# A nanobody against the thioesterase THEM4

The starting design is a nanobody that sits against strands and a loop of a bacterial acyl-coenzyme A thioesterase, THEM4. All complexes here are computer models, and all binding outcomes are predictions drawn from them.

Target (possibly a single domain): MNKKFHKNCFVCGKHSKNGLKLNFILHNNNTLSGEFKISKDYQGYDGILHGGIITAILDSSMIHLFYMKDGIELKTAKLNMRFIKPVPVEEPITIKAVACSDIRHFYKAKSRIICCDTIFAEAEGYFRK

Starting nanobody: QVQLAETGGGLVQPGGARTLSCAASESVGDEYILGWYRQAPGKPRELVAEILDEDITYYGDSLKGRFTISRDNAANTVNLQMNNLAPEDTALYYCNAFFRYGGIDTDYWGQGTQVTVSS

In silico complex, binder last:
Amino acid sequence: MNKKFHKNCFVCGKHSKNGLKLNFILHNNNTLSGEFKISKDYQGYDGILHGGIITAILDSSMIHLFYMKDGIELKTAKLNMRFIKPVPVEEPITIKAVACSDIRHFYKAKSRIICCDTIFAEAEGYFRK
Amino acid sequence: QVQLAETGGGLVQPGGARTLSCAASESVGDEYILGWYRQAPGKPRELVAEILDEDITYYGDSLKGRFTISRDNAANTVNLQMNNLAPEDTALYYCNAFFRYGGIDTDYWGQGTQVTVSS
């Protein structure tokens, strides 16, 4: 196991001073989740989580999914984002990621931000070693 | 059964460029991973490049950014642009099409096209 996996990562790294320090949990059905409350320090418009931060969180969730599931360190090749509703800062949100495929050197996953049982943002990611 | 035909091989001077093309006998859509492999004399076949869709690529470690794979699904072709060629790039280059359906993996291979970089 890589002892230094993302320790300085701005999303999940425990050693990133100004980072989000998000922790994800892998489940036994190829899904990963986390429940978080994101500080207003990461807002774009007042009360609204910055779209770039949403993108970083969803990307990280999919990278962590494959690392925790298979022990594989991947690089992002492509992200398709949908911003459906403004994601609130300072309120509980749920991140859910699911692996879609892994064929040859290519990996695909999806991830979503859920608030109040409604999808607020989603990503489809393509990854490679 | 998909048949693959490579073209564009031949003799090239060091530092030169060459484009290989591979035509598929049937429509190869985004469910196929297309690629180029090469085999130099006395060496195992090695991956050169693979492409998923038209914009997601993977390259073998030894190429140092000199090669570019692309695909044109309307023309049923996959191309390999090779730049700054060196004698170590001399090899038989193979086109590959990979398809997974129902948990079964299928590879189609061309007969190969020779690229020879003169000294």

Numbering is sequential along each chain, without an antibody scheme. The nanobody's three binding loops, CDR1 to CDR3, gather around target residues I103, R104, H105 and F106, and CDR2 also reaches target K78, Y126 and R128. Substitutions are always in the nanobody, and each mutant is built on the baseline, the best design so far.

## E50L and Y58A

In CDR2, E50 forms a salt bridge with target R104, hydrogen-bonds to H105 and touches F106. Y58 lies against target H105, F106 and R128. The sequence containing E50L and Y58A is predicted to bind far more loosely. It has no reliable placement on the target, so new contacts cannot be read. Losing either the charge or the ring could be responsible.

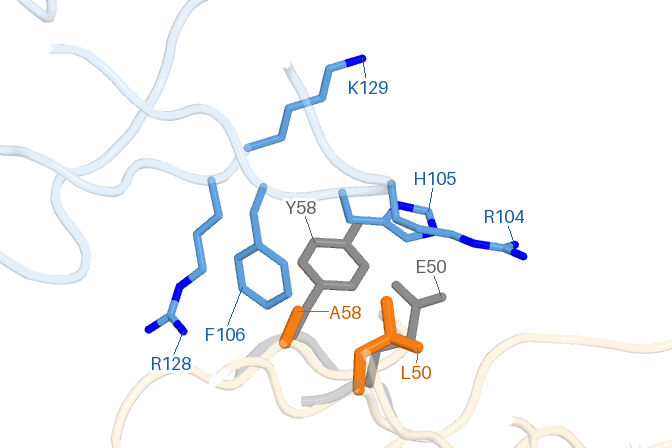
E50L and Y58A near target R104, H105, F106 and R128, with old side chains gray, new ones orange and target residues blue. Dashes in these pictures mark polar contacts in a single prediction; the text goes by what most predictions agree on, which may be fewer bonds.

## Y58L and D107P

Y58L replaces that same ring, while D107P removes CDR3's salt bridge to target R104. Predicted engagement wanes sharply, and the docking is uncertain. Leucine lacks tyrosine's flat face, and proline may distort the loop as well as deleting a charge.

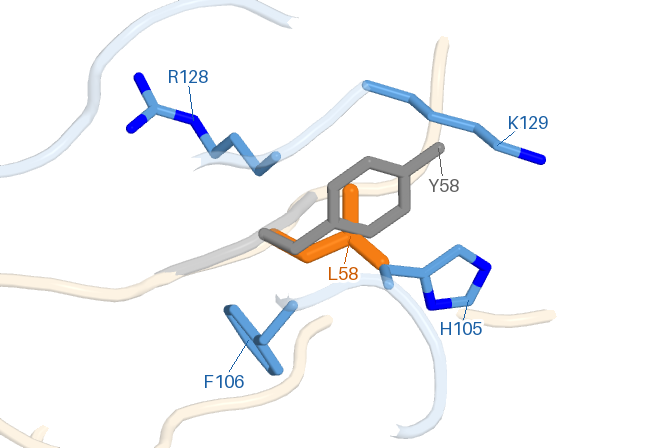
Y58L, overlaid on the baseline pose, near target H105, F106 and R128.

## I33T, D55E and Y58F

I33 in CDR1 touches target I103, R104 and F106, D55 pairs with target K78, and Y58 borders target H105. This mutant's computed affinity is far below the baseline's, with no dependable pose. The substitutions look mild, but a polar threonine, a longer acid or a missing hydroxyl could each upset the fit.

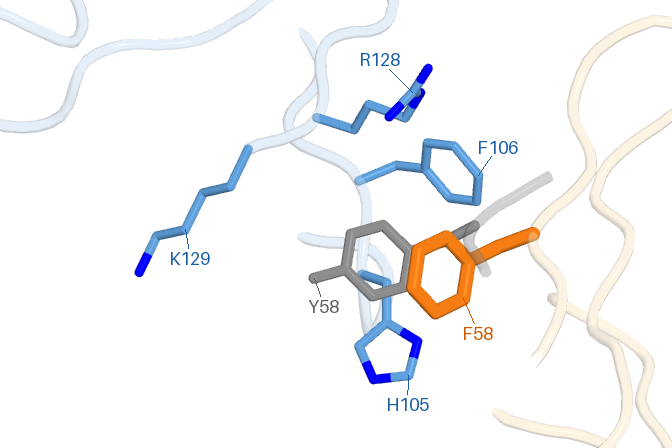
Y58F beside target H105, F106 and R128.

## T57A and F98W

T57 only grazes target F106 and R128, whereas F98 in CDR3 rests against target I103 and R104. The sequence carrying T57A and F98W is predicted to bind more loosely, and its position is unresolved. Tryptophan may be too bulky, though the alanine could also contribute.

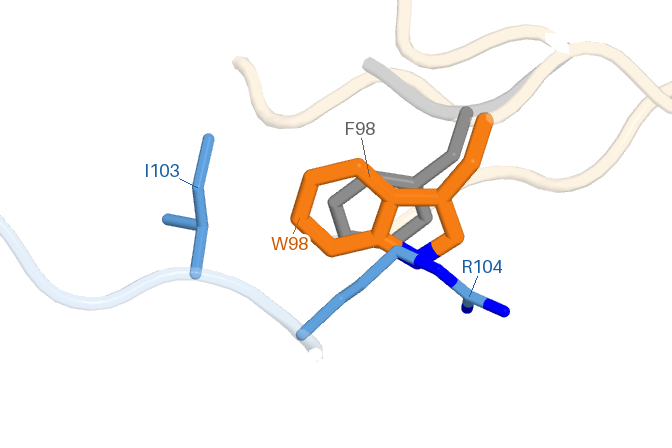
F98W beside target I103 and R104.

## I33K, E50R and R100H

I33 and E50 both contact target R104, and R100 in CDR3 leans on target I103. Modelled engagement drops steeply, leaving no trustworthy complex. Repulsion is a plausible cause, since lysine and arginine bring positive charge to a target arginine.

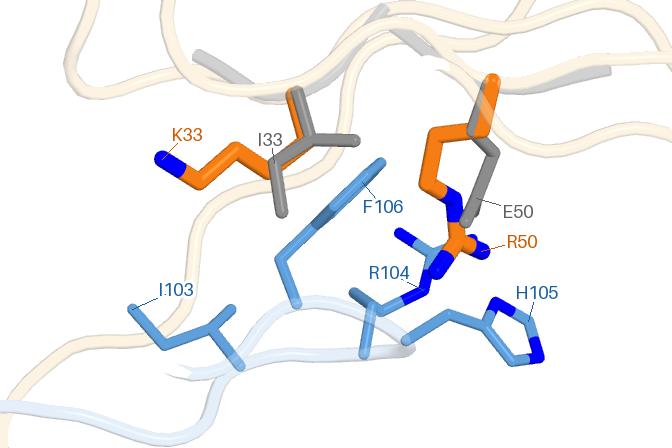
I33K and E50R, overlaid on the baseline pose, near target I103, R104, H105 and F106.

## E50D, T57N and R100L

These substitutions alter E50's link to target R104 and H105, T57's glancing contact with target R128, and R100's contact with target I103. Expected affinity is much lower than the baseline's, and the pose is unclear. Aspartate keeps the charge but may fall short of its partners, although its effect is not isolated.

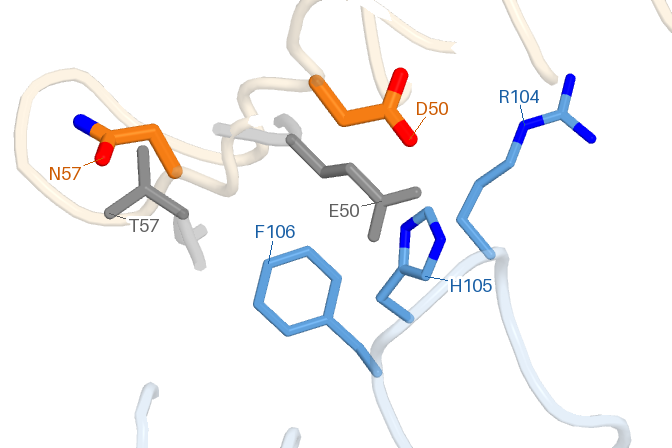
E50D and T57N near target R104, H105 and F106.

## I33N and T57L

I33 supplies a nonpolar surface to target I103 and F106, while T57 sits at the edge of the interface. The sequence containing I33N and T57L is predicted to bind far more loosely, without a settled orientation. Polar asparagine probably suits that greasy patch poorly.

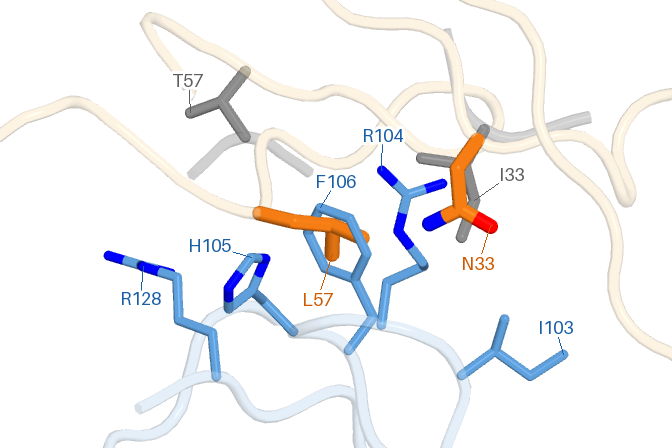
I33N and T57L, overlaid on the baseline pose, near target I103, F106 and R128.

## F98Y and D107H

F98 lies along target I103 and R104, and D107 pairs with that arginine. Predicted engagement falls greatly, and no convincing placement emerges. Histidine gives up the negative charge, and tyrosine's hydroxyl may crowd the site.

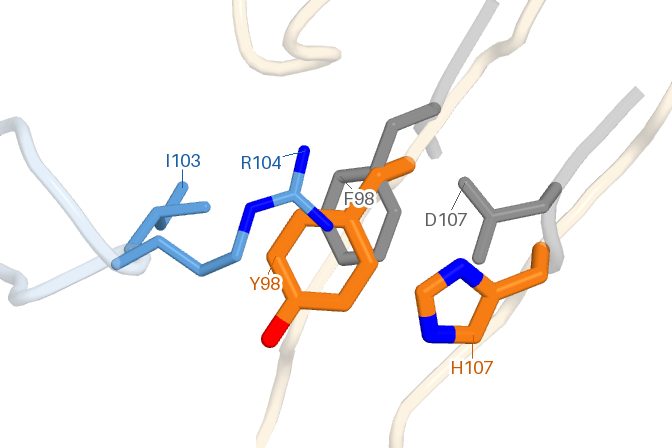
F98Y and D107H beside target I103 and R104.

## L52E, Y58L and R100F

L52 in CDR2 and Y58 both touch target F106, and R100 touches target I103. Computed affinity is far lower than the baseline's, again without a credible pose. Placing a charge against target F106 may be costly, as may losing the tyrosine or arginine.

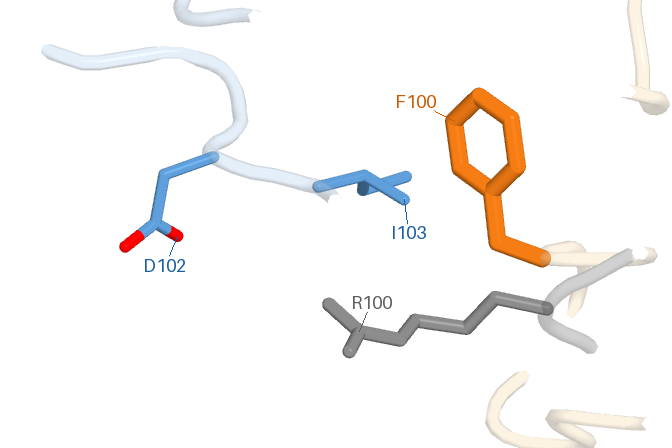
R100F, overlaid on the baseline pose, near target D102 and I103.

## D55S, T57Y and Y58D

D55 pairs with target K78, T57 brushes target R128, and Y58 covers target H105 and F106. This sequence is predicted to bind much more loosely, and its docking is doubtful. The lost salt bridge and ring are both suspects, and a tyrosine at 57 evidently does not compensate.

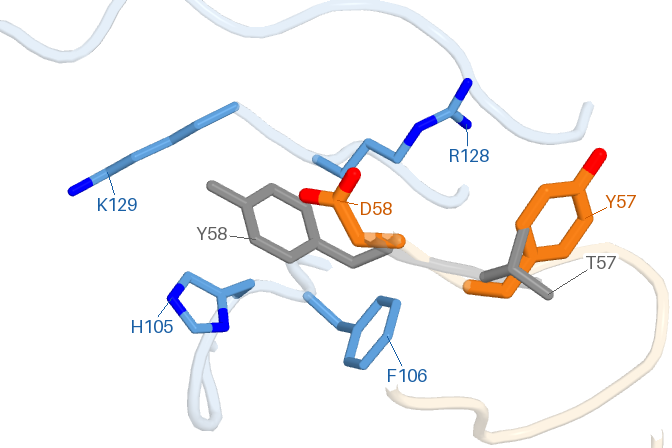
Y58D and T57Y, overlaid on the baseline pose, near target H105, F106 and R128.

## I33V and F98L

I33 and F98 both meet target I103 and R104, and I33 also reaches F106. Predicted engagement intensifies, and this mutant becomes the baseline. V33 and L98 keep the same partners, while nanobody E50 now also lies against target R104 and nanobody N96 hydrogen-bonds to it. Slightly smaller nonpolar side chains may let the arginine settle in, though neither substitution can be credited alone.

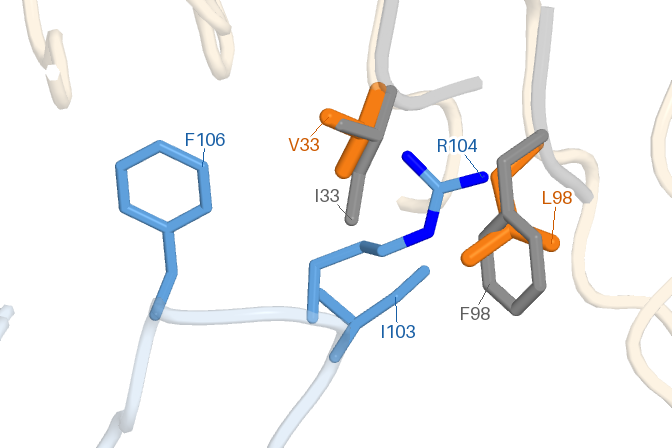
I33V and F98L beside target I103, R104 and F106.

## I56V and D107E

I56 in CDR2 contacts target K78, F106 and Y126, and D107 pairs with target R104. Computed affinity is higher than the baseline's, so both substitutions carry forward. V56 and E107 preserve those interactions, and nanobody E31 gains a salt bridge to target K108. A small shift in seating may be involved, but the unchanged local contacts do not explain the gain.

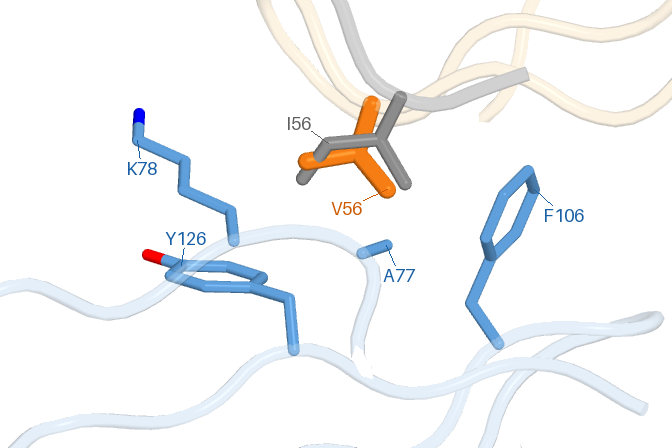
I56V beside target A77, K78, F106 and Y126.

## V28D, L52Y and D53Q

V28 makes no lasting target contact, L52 now touches target F106, K108 and Y126, and D53 skims target K108. The sequence containing V28D, L52Y and D53Q is predicted to bind more tightly and becomes the baseline.

Y52 spans target I103, F106 and Y126, Q53 brushes Y126, and D28 still has no steady partner. Nanobody E54 takes over from D55 in pairing with target K78 and also meets Y126, while E31 loses its bridge to target K108. Tyrosine's broader coverage of this hydrophobic patch is a plausible but unisolated cause.

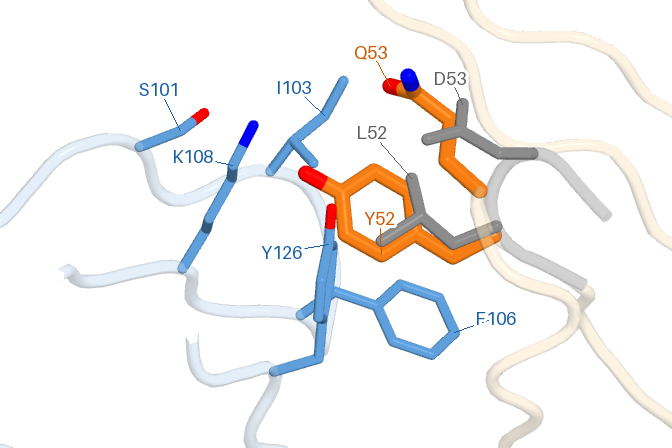
L52Y and D53Q near target I103, F106, K108 and Y126.

## Y52W and L98P

Y52 covers target I103, F106 and Y126, and L98 adjoins target I103 and R104. Modelled engagement weakens greatly, with no secure pose. Tryptophan may overfill the patch, or proline may disrupt the CDR3 backbone.

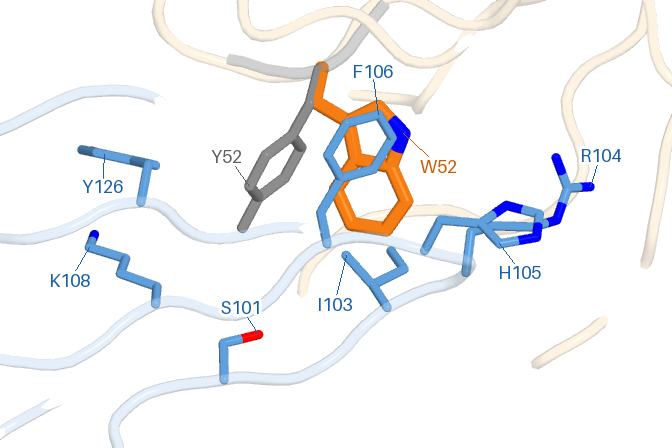
Y52W, overlaid on the baseline pose, near target I103, F106 and Y126.

## Y52G and R100L

Both Y52 and R100 touch target I103, and R100 by now hydrogen-bonds to target S101 and the D102 backbone. Expected affinity is lower than the baseline's. G52 has only faint contact with target F106, and L100 with target I103. Nanobody E31, E50 and Y58 also lose packing against target I103, R104 and R128, respectively. Removing the ring and the hydrogen bonds probably loosens the wider interface.

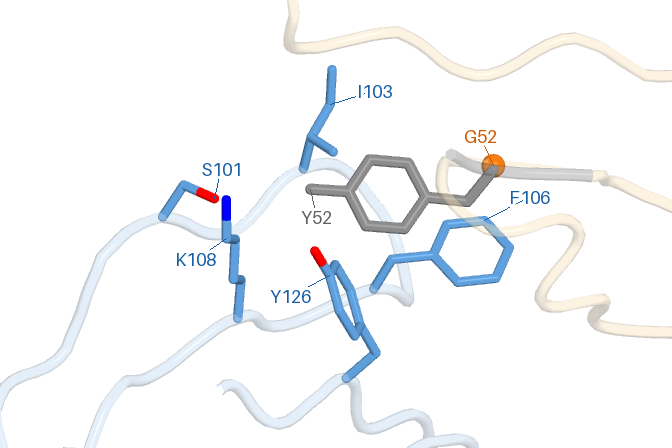
Y52G near target I103, F106 and Y126.

## N96D and E107D

In CDR3, N96 hydrogen-bonds to target R104, and E107 forms a salt bridge with it. The sequence containing N96D and E107D is predicted to bind about as tightly, so the baseline stays. Both aspartates form salt bridges with target R104. Extra charge may add little to an arginine that already has acidic partners.

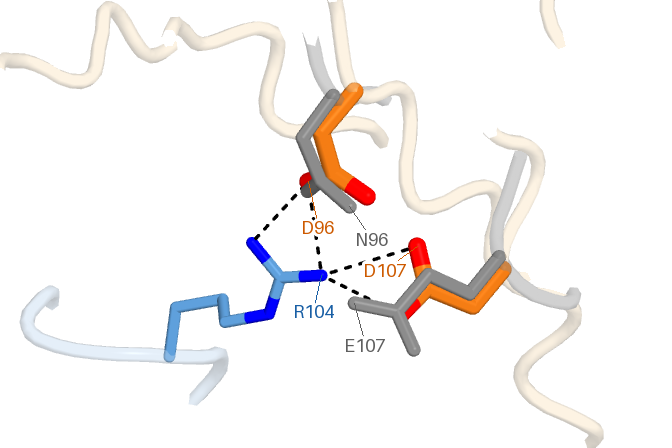
N96D and E107D beside target R104.

## The final design and what the target wants

The best design combines V28D, I33V, L52Y, D53Q, I56V, F98L and D107E. It is predicted to bind far better than the starting design, with moderate confidence in the modelled interface.

Final nanobody: QVQLAETGGGLVQPGGARTLSCAASESDGDEYVLGWYRQAPGKPRELVAEIYQEDVTYYGDSLKGRFTISRDNAANTVNLQMNNLAPEDTALYYCNALFRYGGIDTEYWGQGTQVTVSS

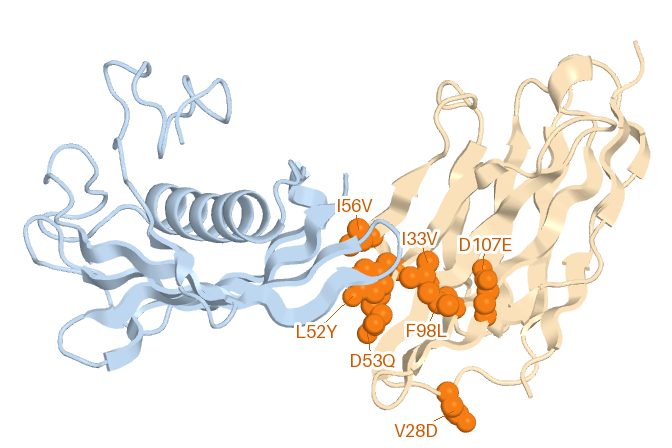
The whole final complex, with the target pale blue, the nanobody pale orange and side chains that differ from the start as orange spheres.

The predictions favor surrounding target R104 with glutamate at nanobody position 50, an acid at 107 and a polar or acidic partner at 96. Target I103, F106 and Y126 suit modest nonpolar side chains at 33, 56 and 98, together with tyrosine at 52. At the edges, the favored design has Y58 against target H105 and R128, R100 hydrogen-bonding to target S101 and D102, and E54 pairing with target K78.

The models argue against added positive charge near target R104, polar residues at 33, larger rings at 98, proline at 98 or 107, and replacing E50, Y58 or R100. Because every mutant combines substitutions, these preferences for single positions remain inferences.